# Mutational analysis of a nanobody designed against cofilin

The target was cofilin, an actin-binding protein, from the fungal family Mortierellaceae. Its site combined a helical patch (I129, K130, K132, M133 and A136), the strand residues F120 and Q154, and surrounding loops carrying H20, M22, K23, D124, N156 and D157.

Target sequence: MSSKEIRANGSQRFVVPKRHQMKASSGVQVAPDCLETYQSLKTQKQLKYIIFKITDDKKSIVLDKTGVDDKSLDSVKKYEAFVNELPQNDCRLAVYDFDYILEDDATKTQGQRNKIVFFFWAPDDGASIKAKMLYASSKDALRKTLVGAGPDVQGNDLAGVAYESVLDKIMRSK

Starting nanobody: QVQLQESGGGLVQAGGSLRLSCAASGNISSINFMGWYRQAPGKEREFVAAIERSGSTLYADSVKGRFTISRDNAKNTVYLQMNSLKPEDTAVYYCASGLFEYWGQGTQVTVSS

A model of the two together, with the target as the first chain:
């Protein structure tokens, strides 16, 4: 539940009991095919990743790129191929069907697991402050439509989106 | 985990000045973006100014030329110098960092005519 905090002038802060609504939205609209394409990744397993962008007129979130599973690559190399599609000089939103191996401690057997991860890519050194603000204020419009996506990852550099960093976030969120 | 603490709000006559401060603590090595937002009663929260660690800045059109954002990276503190204040600047001013991940509790600025 959200509440609006309003502090009286010159006094100690107090909590206003009225319902409050946080608004940090750009008003960007999500293009209809974004959700359709997400279902291809989530339900139909036809895609490995989807990268979304905001249009130049700053009004819509649209598809930028998609990719299929390259079964000739191991999990790390598949993921690195996805990361290589992220621009160094701009922001993006993305989902990736992240696969990893878990060992069952009790039986010492290994099993492959998958988790859909949502990414907000906002490189500190490459993207403009305007782009970062636009994407940051727009991401929730898309994120709320992506039912079934697991952890959210904000990537500000390549270390923040490294395979092991994302795996660690998945393990903490199980 | 980052904590933000604002200070410097208060009551001022139109045409006057105030300087707001926002001190960041906690895991501050991950913080690049810091900024100020404001919310007047009955209105939506609106952007005021932002600064990155590099010194790059952005201002809302309504405050350009009157407000200056600056940053002391050694102290992990961002400042908003507000000059030529108008009654329309009356609001609770919030500090934010991490591209809206972290918010302060806000500080009241009231500009009387």
């Amino acid at each position: 539940m959200s509440s609006k905090e309003i502090r009286a002038n010159g006094s100690q802060r107090f909590v206003v009991p009225k319902r409050h609504q946080m608004k940090a939205s750009s008003g960007v609209q999500v293009a209809p095919d974004c959700l359709e394409t997400y279902q291809s990744l989530k339900t139909q397993k036809q895609l490995k990743y989807i990268i979304f962008k905001i249009t130049d007129d700053k009004k819509s979130i649209v598809l930028d790129k998609t990719g299929v599973d390259d079964k000739s690559l191991d999990s790390v190399k598949k993921y690195e191929a996805f990361v290589n599609e992220l621009p160094q000089n701009d922001c993006r939103l993305a989902v990736y069907d992240f696969d990893y191996i878990l060992e069952d401690d009790a039986t010492k057997t290994q099993g492959q697991r998958n988790k859909i991860v949502f990414f907000f890519w906002a490189p500190d050194d490459g993207a403009s402050i305007k782009a970062k603000m636009l994407y940051a204020s727009s991401k929730d419009a898309l994120r709320k439509t992506l039912v079934g996506a697991g952890p959210d990852v904000q990537g500000n550099d390549l270390a923040g989106v490294a395979y092991e960093s994302v795996l660690d976030k998945i393990m903490r969120s199980k | 985990q980052v904590q933000l603490q604002e200070s410097g709000g208060g009551l001022v006559q139109a045409g006057g000045s105030l300087r707001l401060s926002c001190a960041a603590s906690g895991n501050i090595s991950s913080i690049n973006f810091m900024g100020w937002y404001r919310q007047a009663p009955g209105k939506e929260r609106e952007f005021v100014a932002a600064i990155e660690r590099s010194g790059s800045t952005l201002y809302a059109d309504s405050v350009k030329g009157r407000f200056t954002i600056s940053r002391d990276n050694a102290k992990n503190t961002v400042y908003l110098q507000m000059n030529s204040l108008k009654p329309e600047d009356t609001a609770v001013y919030y500090c934010a960092s991490g591209l809206f991940e972290y918010w302060g509790q806000g500080t009241q600025v009231t500009v009387s005519s």

Residues were numbered sequentially along each chain, without an antibody numbering scheme. All structures and effects on binding were computed, and none was measured. Each variant was built from, and compared with, the best design so far, termed the incumbent.

## 1. E52G/G98K

The E52G/G98K variant was predicted to be severely impaired in binding. In the starting binder, E52 of CDR2 lay against target I129 and formed a salt bridge with K132, while G98 of CDR3 only grazed Q154. The variant had no reliable pose. Losing the charge pair was a plausible cause, although the mutations were not separated.

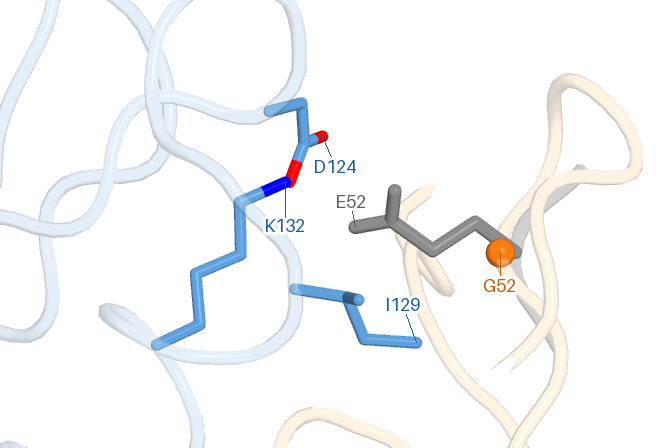
E52G overlaid on the earlier pose near D124, I129 and K132, with the old side chain gray, the new residue orange and target residues blue. The close-ups each come from a single predicted structure, whose polar contacts are dashed; the text goes by what most predictions agree on, which may be fewer bonds.

## 2. F33W/L99N

The F33W/L99N form was expected to grip the target far less tightly. Binder F33 (CDR1) had rested on target I129 and M133, and L99 (CDR3) on F120 and K132. No dependable complex emerged. Tryptophan may have crowded the first patch, or polar asparagine may have matched the second poorly.

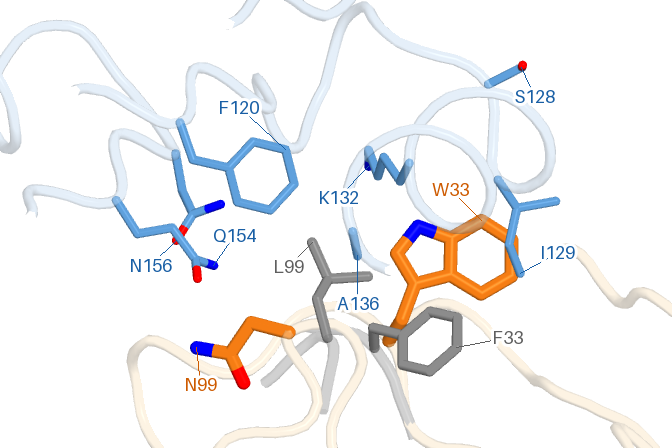
F33W/L99N overlaid on the earlier pose near target F120, I129 and K132.

## 3. F33Y/S56E

Here F33Y/S56E lowered predicted binding. In a shifted pose, binder Y33 kept target I129 but exchanged M133 for packing and a hydrogen bond with K132. E56 in CDR2 leaned on I129, which serine had only brushed, and L99 gained A136. These additions may not have compensated for leaving the nonpolar M133.

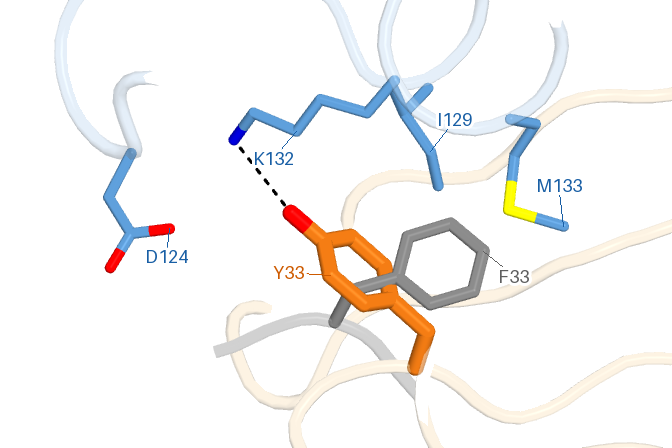
F33Y beside target I129, K132 and M133.

## 4. F33R/G98S

Variant F33R/G98S was predicted to be strongly affinity-lowering and could not be placed with confidence. Arginine replaced the binder ring that had covered target I129 and M133, probably bringing an unwelcome charge to a nonpolar patch near K132. Any contribution from serine, near target Q154, was unresolved.

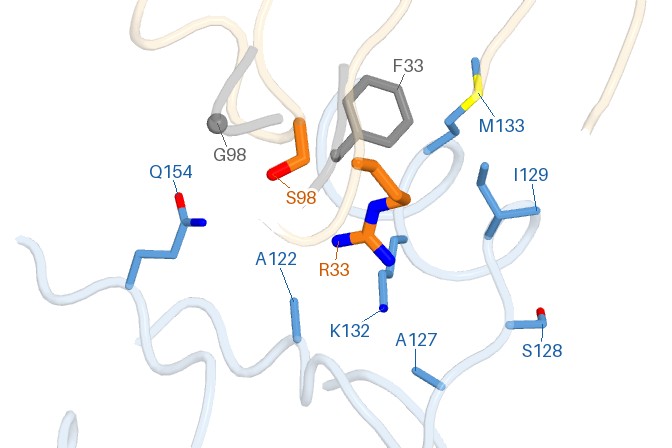
F33R/G98S overlaid on the earlier pose near target I129, M133 and Q154.

## 5. L58Y/G98N

The L58Y/G98N variant was dropped, its predicted binding being much worse. Binder L58 (CDR2) had sat against target I129 and K130, where tyrosine may have been too bulky. Without a trustworthy pose, this could not be distinguished from an effect of asparagine near Q154.

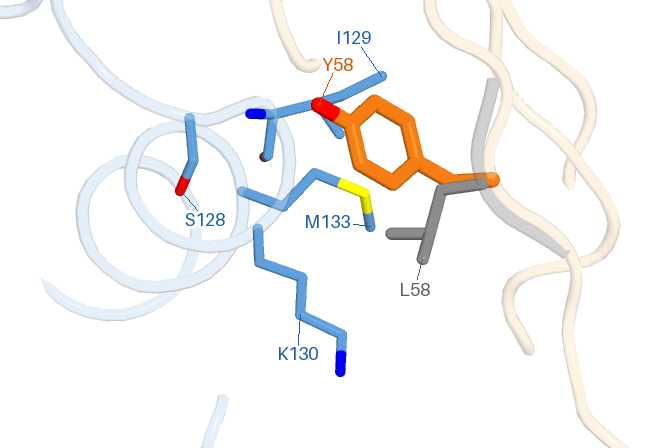
L58Y overlaid on the earlier pose near target I129, K130 and M133.

## 6. I31A/L58I

Against the target, I31A/L58I was predicted to perform better than the incumbent, and replaced it. Binder I58 retained target I129 and K130 and also reached M133, suggesting that its branching suited the helix surface. The pose moved, and binder N32 gained a hydrogen bond to D124. Position 31 (CDR1) had no persistent contact in either form, although an indirect effect remained possible.

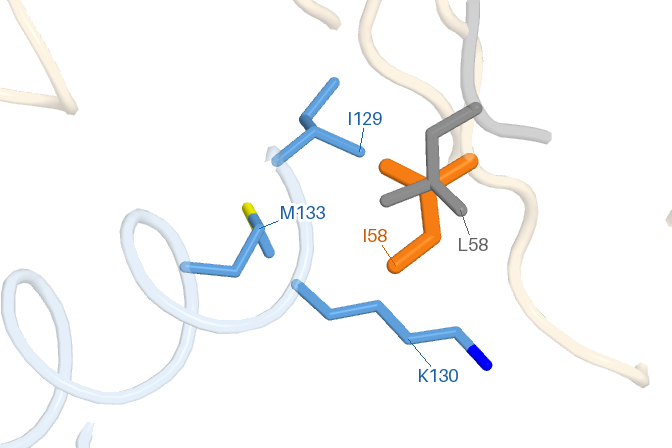
L58I beside target I129, K130 and M133.

## 7. I28T/G98K

Predicted binding improved with I28T/G98K, which became the incumbent. Binder K98 kept the backbone hydrogen bond to target Q154 that glycine had by then formed, and laid its long side chain against Q154 and N156. As the pose adjusted, binder L99 gained packing and E101 a hydrogen bond with Q154. Position 28 (CDR1) still lacked a stable contact. This tolerance of lysine pointed to E52G as the liability in variant 1, albeit in a different background.

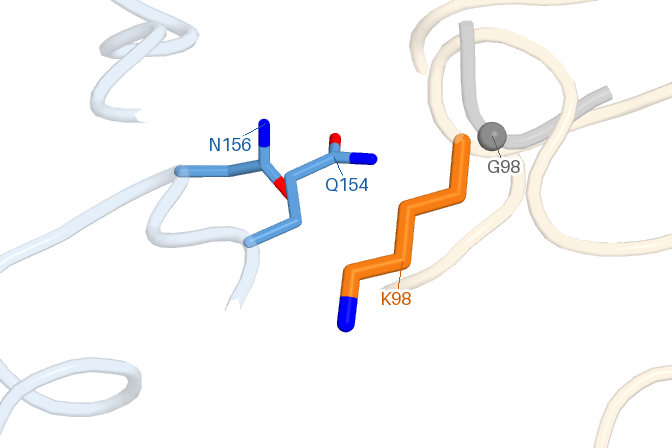
G98K beside target Q154 and N156.

## 8. A50W/E101W

The A50W/E101W form was expected to hold the target much more weakly, and yielded no credible pose. Binder A50 (CDR2) had just skimmed target I129, perhaps leaving no room for tryptophan. The second mutation removed the CDR3 carboxylate that had hydrogen-bonded to Q154. Either could have been responsible.

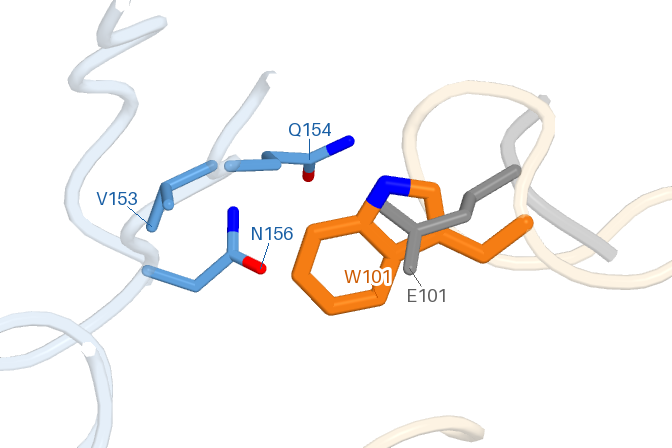
E101W overlaid on the earlier pose near target V153, Q154 and N156.

## 9. F33M/L99Y

F33M/L99Y reduced predicted binding. Both binder positions kept their partners, with M33 adding target K132 and Y99 adding A136, and E52 also packed against K132. However, the pose shifted, I58 lost M133, and K98 lost both N156 and its backbone bond to Q154. The new side chains may have gained contacts by displacing their neighbors.

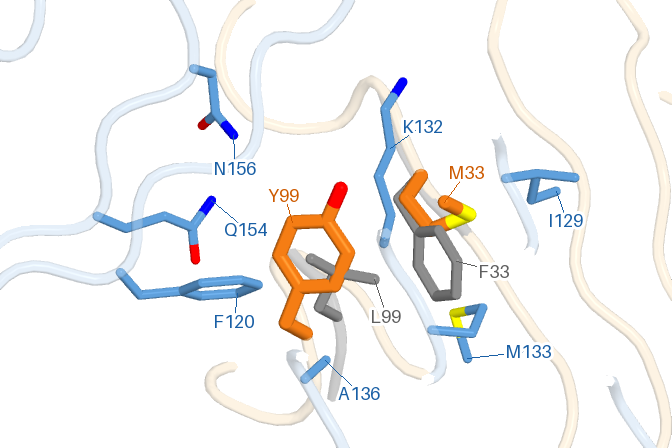
L99Y/F33M near target F120, K132, M133 and A136, with the old binder overlaid on the new pose.

## 10. S29R/S54N

Variant S29R/S54N was classed as affinity-enhancing in the prediction and was carried forward. Binder S29 (CDR1) had made no lasting contact, whereas the longer, positive arginine formed a salt bridge with target D157. Position 54 (CDR2) remained unengaged. In the altered pose, framework E44 met target K23 and E52 packed against K132. The new charge pair was the likeliest source of the gain, though it was not tested alone.

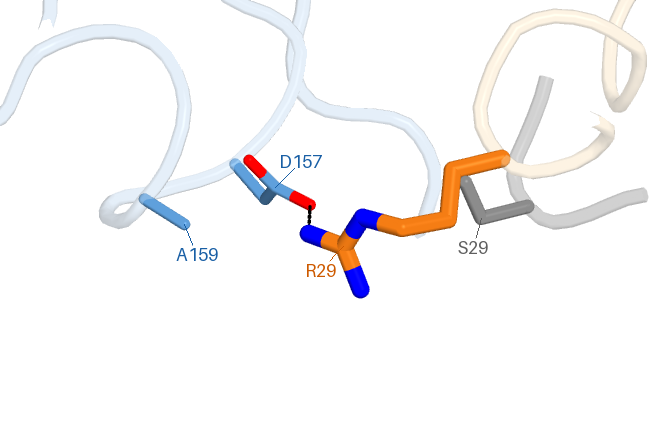
S29R beside target D157 and A159.

## 11. N54S/F100L

The N54S/F100L variant was set aside, with weaker predicted binding. Binder F100 (CDR3) had spanned target M22, M133 and A136, but leucine reached only A136. The pose changed, separating binder Y37 from M22, E44 from K23 and S56 from I129. Since position 54 had no steady contact either way, the missing ring was the more probable cause.

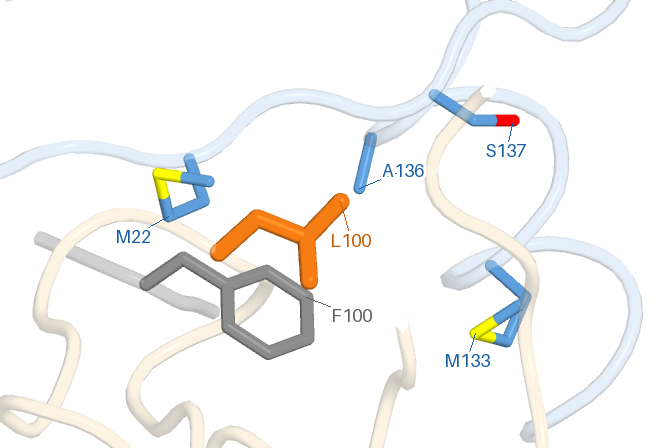
F100L beside target M22, M133 and A136.

## 12. A50V/L99S

A50V/L99S was predicted to perform far worse than the incumbent, and its placement was uncertain. Serine was probably too small and polar to replace binder L99 against target F120, K132 and Q154. Valine also added bulk near I129, so the two effects were confounded.

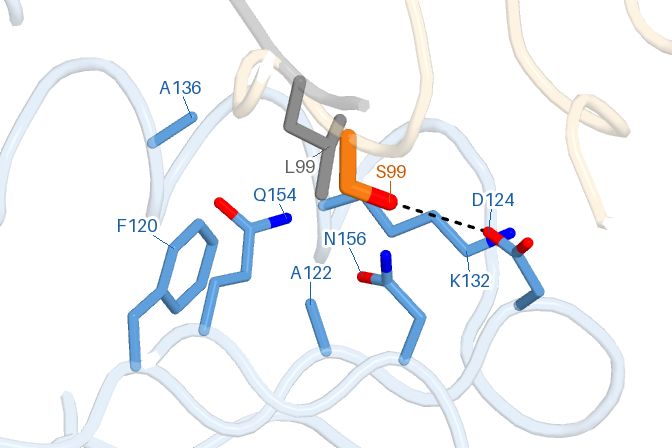
L99S near target F120, K132 and Q154.

## 13. I58L/K98G

Modelled binding was impaired by the double reversion I58L/K98G. Binder L58 still touched target I129, K130 and M133, so reaching M133 did not require isoleucine. G98 kept the backbone bond to Q154 but lost the packing against Q154 and N156. As the binder moved, L99 left Q154, Y37 left M22 and E44 left K23. The contacts thus mainly implicated loss of the lysine.

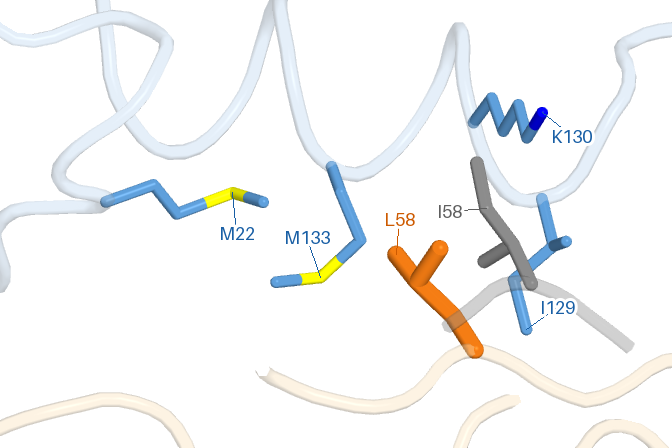
I58L beside target I129, K130 and M133.

## 14. N32Y/K98N

The N32Y/K98N form was predicted to grip far less tightly. Binder N32 (CDR1) had touched and hydrogen-bonded to target D124; tyrosine kept the packing and bonded to the D124 backbone and to D125. N98 added a hydrogen bond to Q154 but no longer packed against it or N156. In the shifted pose, E101 lost its bond to Q154 and Y37 lost M22. New hydrogen bonds apparently could not replace the previous fit.

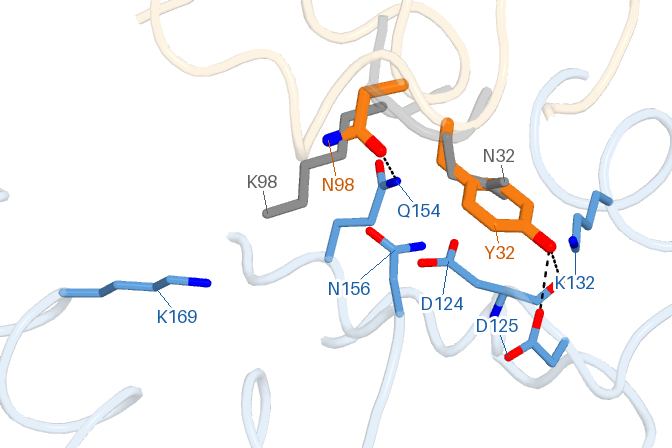
N32Y/K98N beside target D124, D125, Q154 and N156.

## 15. K98S/E101L

Here K98S/E101L lowered computed binding. Binder S98 retained only the backbone bond to target Q154, and L101, unable to hydrogen-bond through its side chain, merely grazed R19 and Q154. The pose shifted, breaking the R29 salt bridge with D157 and parting L99 from Q154 and Y37 from M22. Loosening around Q154 seemed to spread across the interface.

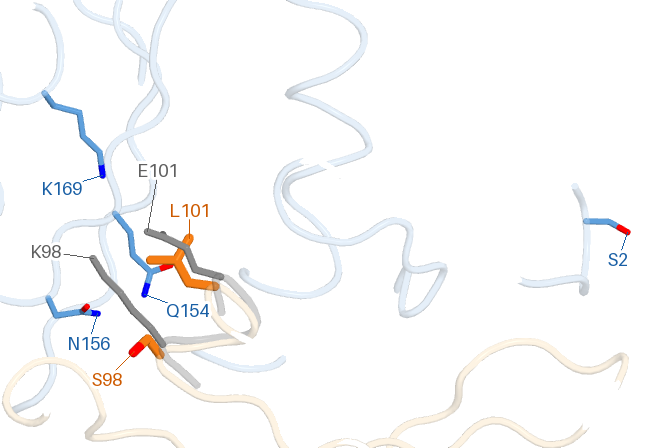
K98S/E101L beside target Q154 and N156.

## 16. N32R/L99Y

Variant N32R/L99Y was computed to be strongly affinity-lowering. Binder R32 formed a salt bridge with target D124 in place of asparagine's hydrogen bond and packing. Y99 kept K132 but traded F120 and Q154 for M133 and A136, while E101 lost Q154 in the displaced pose. As in variant 9, tyrosine accompanied a weakened hold on Q154, suggesting that it fitted less well than leucine.

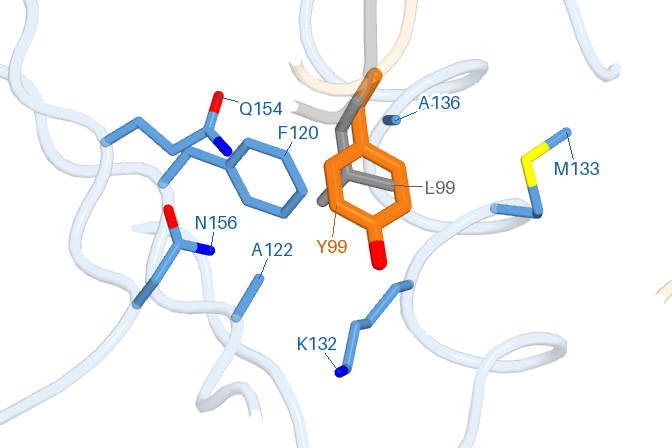
L99Y beside target F120, K132, M133, A136 and Q154.

## 17. K98S/L99K

The K98S/L99K variant was discarded, with much poorer predicted binding and no convincing pose. Serine removed the long binder side chain that had lain against target Q154 and N156, while K99 placed a charge where leucine had met F120 and the positive K132. K98S had been compatible with a defined pose in variant 15, making L99K the stronger suspect.

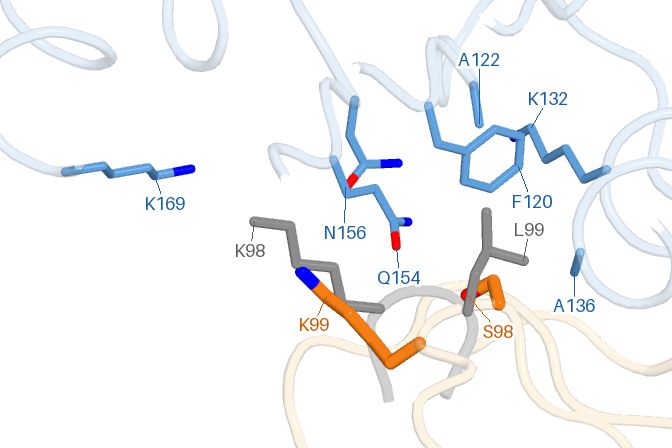
L99K/K98S near target F120, K132, Q154 and N156.

## 18. F33Y/T57I

F33Y/T57I was predicted to fall far below the incumbent. Binder Y33 kept phenylalanine's contacts with target I129 and M133, while I57 (CDR2) lost threonine's marginal touch on I129. With the pose shifted, I58 lost M133, E44 lost K23 and E101 lost Q154. The small local changes did not explain so large a decline.

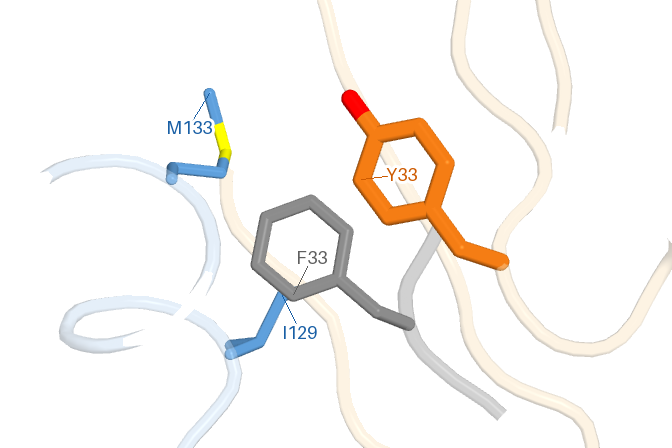
F33Y beside target I129 and M133.

## What the predictions favored

The best design was variant 10, which carried I28T, S29R, I31A, S54N, L58I and G98K. It had a confidently modelled interface and was predicted to bind far better than the starting nanobody.

Final nanobody: QVQLQESGGGLVQAGGSLRLSCAASGNTRSANFMGWYRQAPGKEREFVAAIERNGSTIYADSVKGRFTISRDNAKNTVYLQMNSLKPEDTAVYYCASKLFEYWGQGTQVTVSS

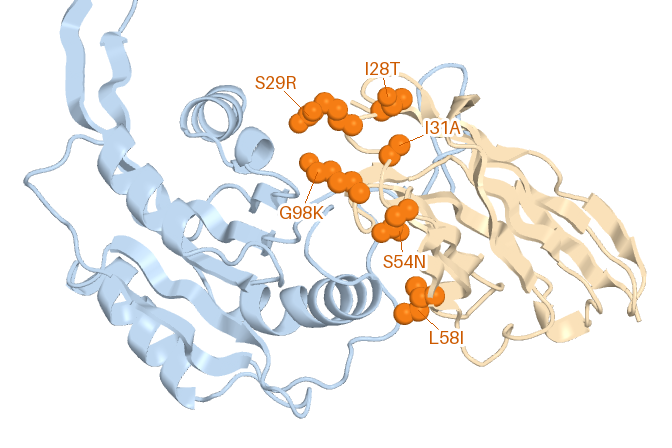
The final complex, with the target pale blue, the binder pale orange and side chains differing from the start as orange spheres.

Because mutations came in pairs, preferences at single positions remained inferences. At the center, the predictions favored nonpolar binder side chains of the right size: F33 and I58 on target I129 and M133, L99 against F120 and K132, and an aromatic F100 bridging M22, M133 and A136.

Around this core they favored complementary polar groups: an acidic E52 opposite target K132, a basic R29 opposite D157, and a compact N32 bonding to D124. Target Q154 was best served by a long K98, which also reached N156, together with the hydrogen-bond acceptor E101. Binder framework residues Y37, E44, R45 and W103 covered the target loop from H20 to K23, and F47 met M133, although none was varied.

The predictions disfavored variants that replaced F33 or L99, especially with charged or small polar residues, enlarged N32 or A50, put tyrosine at 58, shortened K98 or F100, or removed the acids at 52 and 101. Above all, they argued against gaining a local contact at the expense of the established hold on M22, M133 and Q154.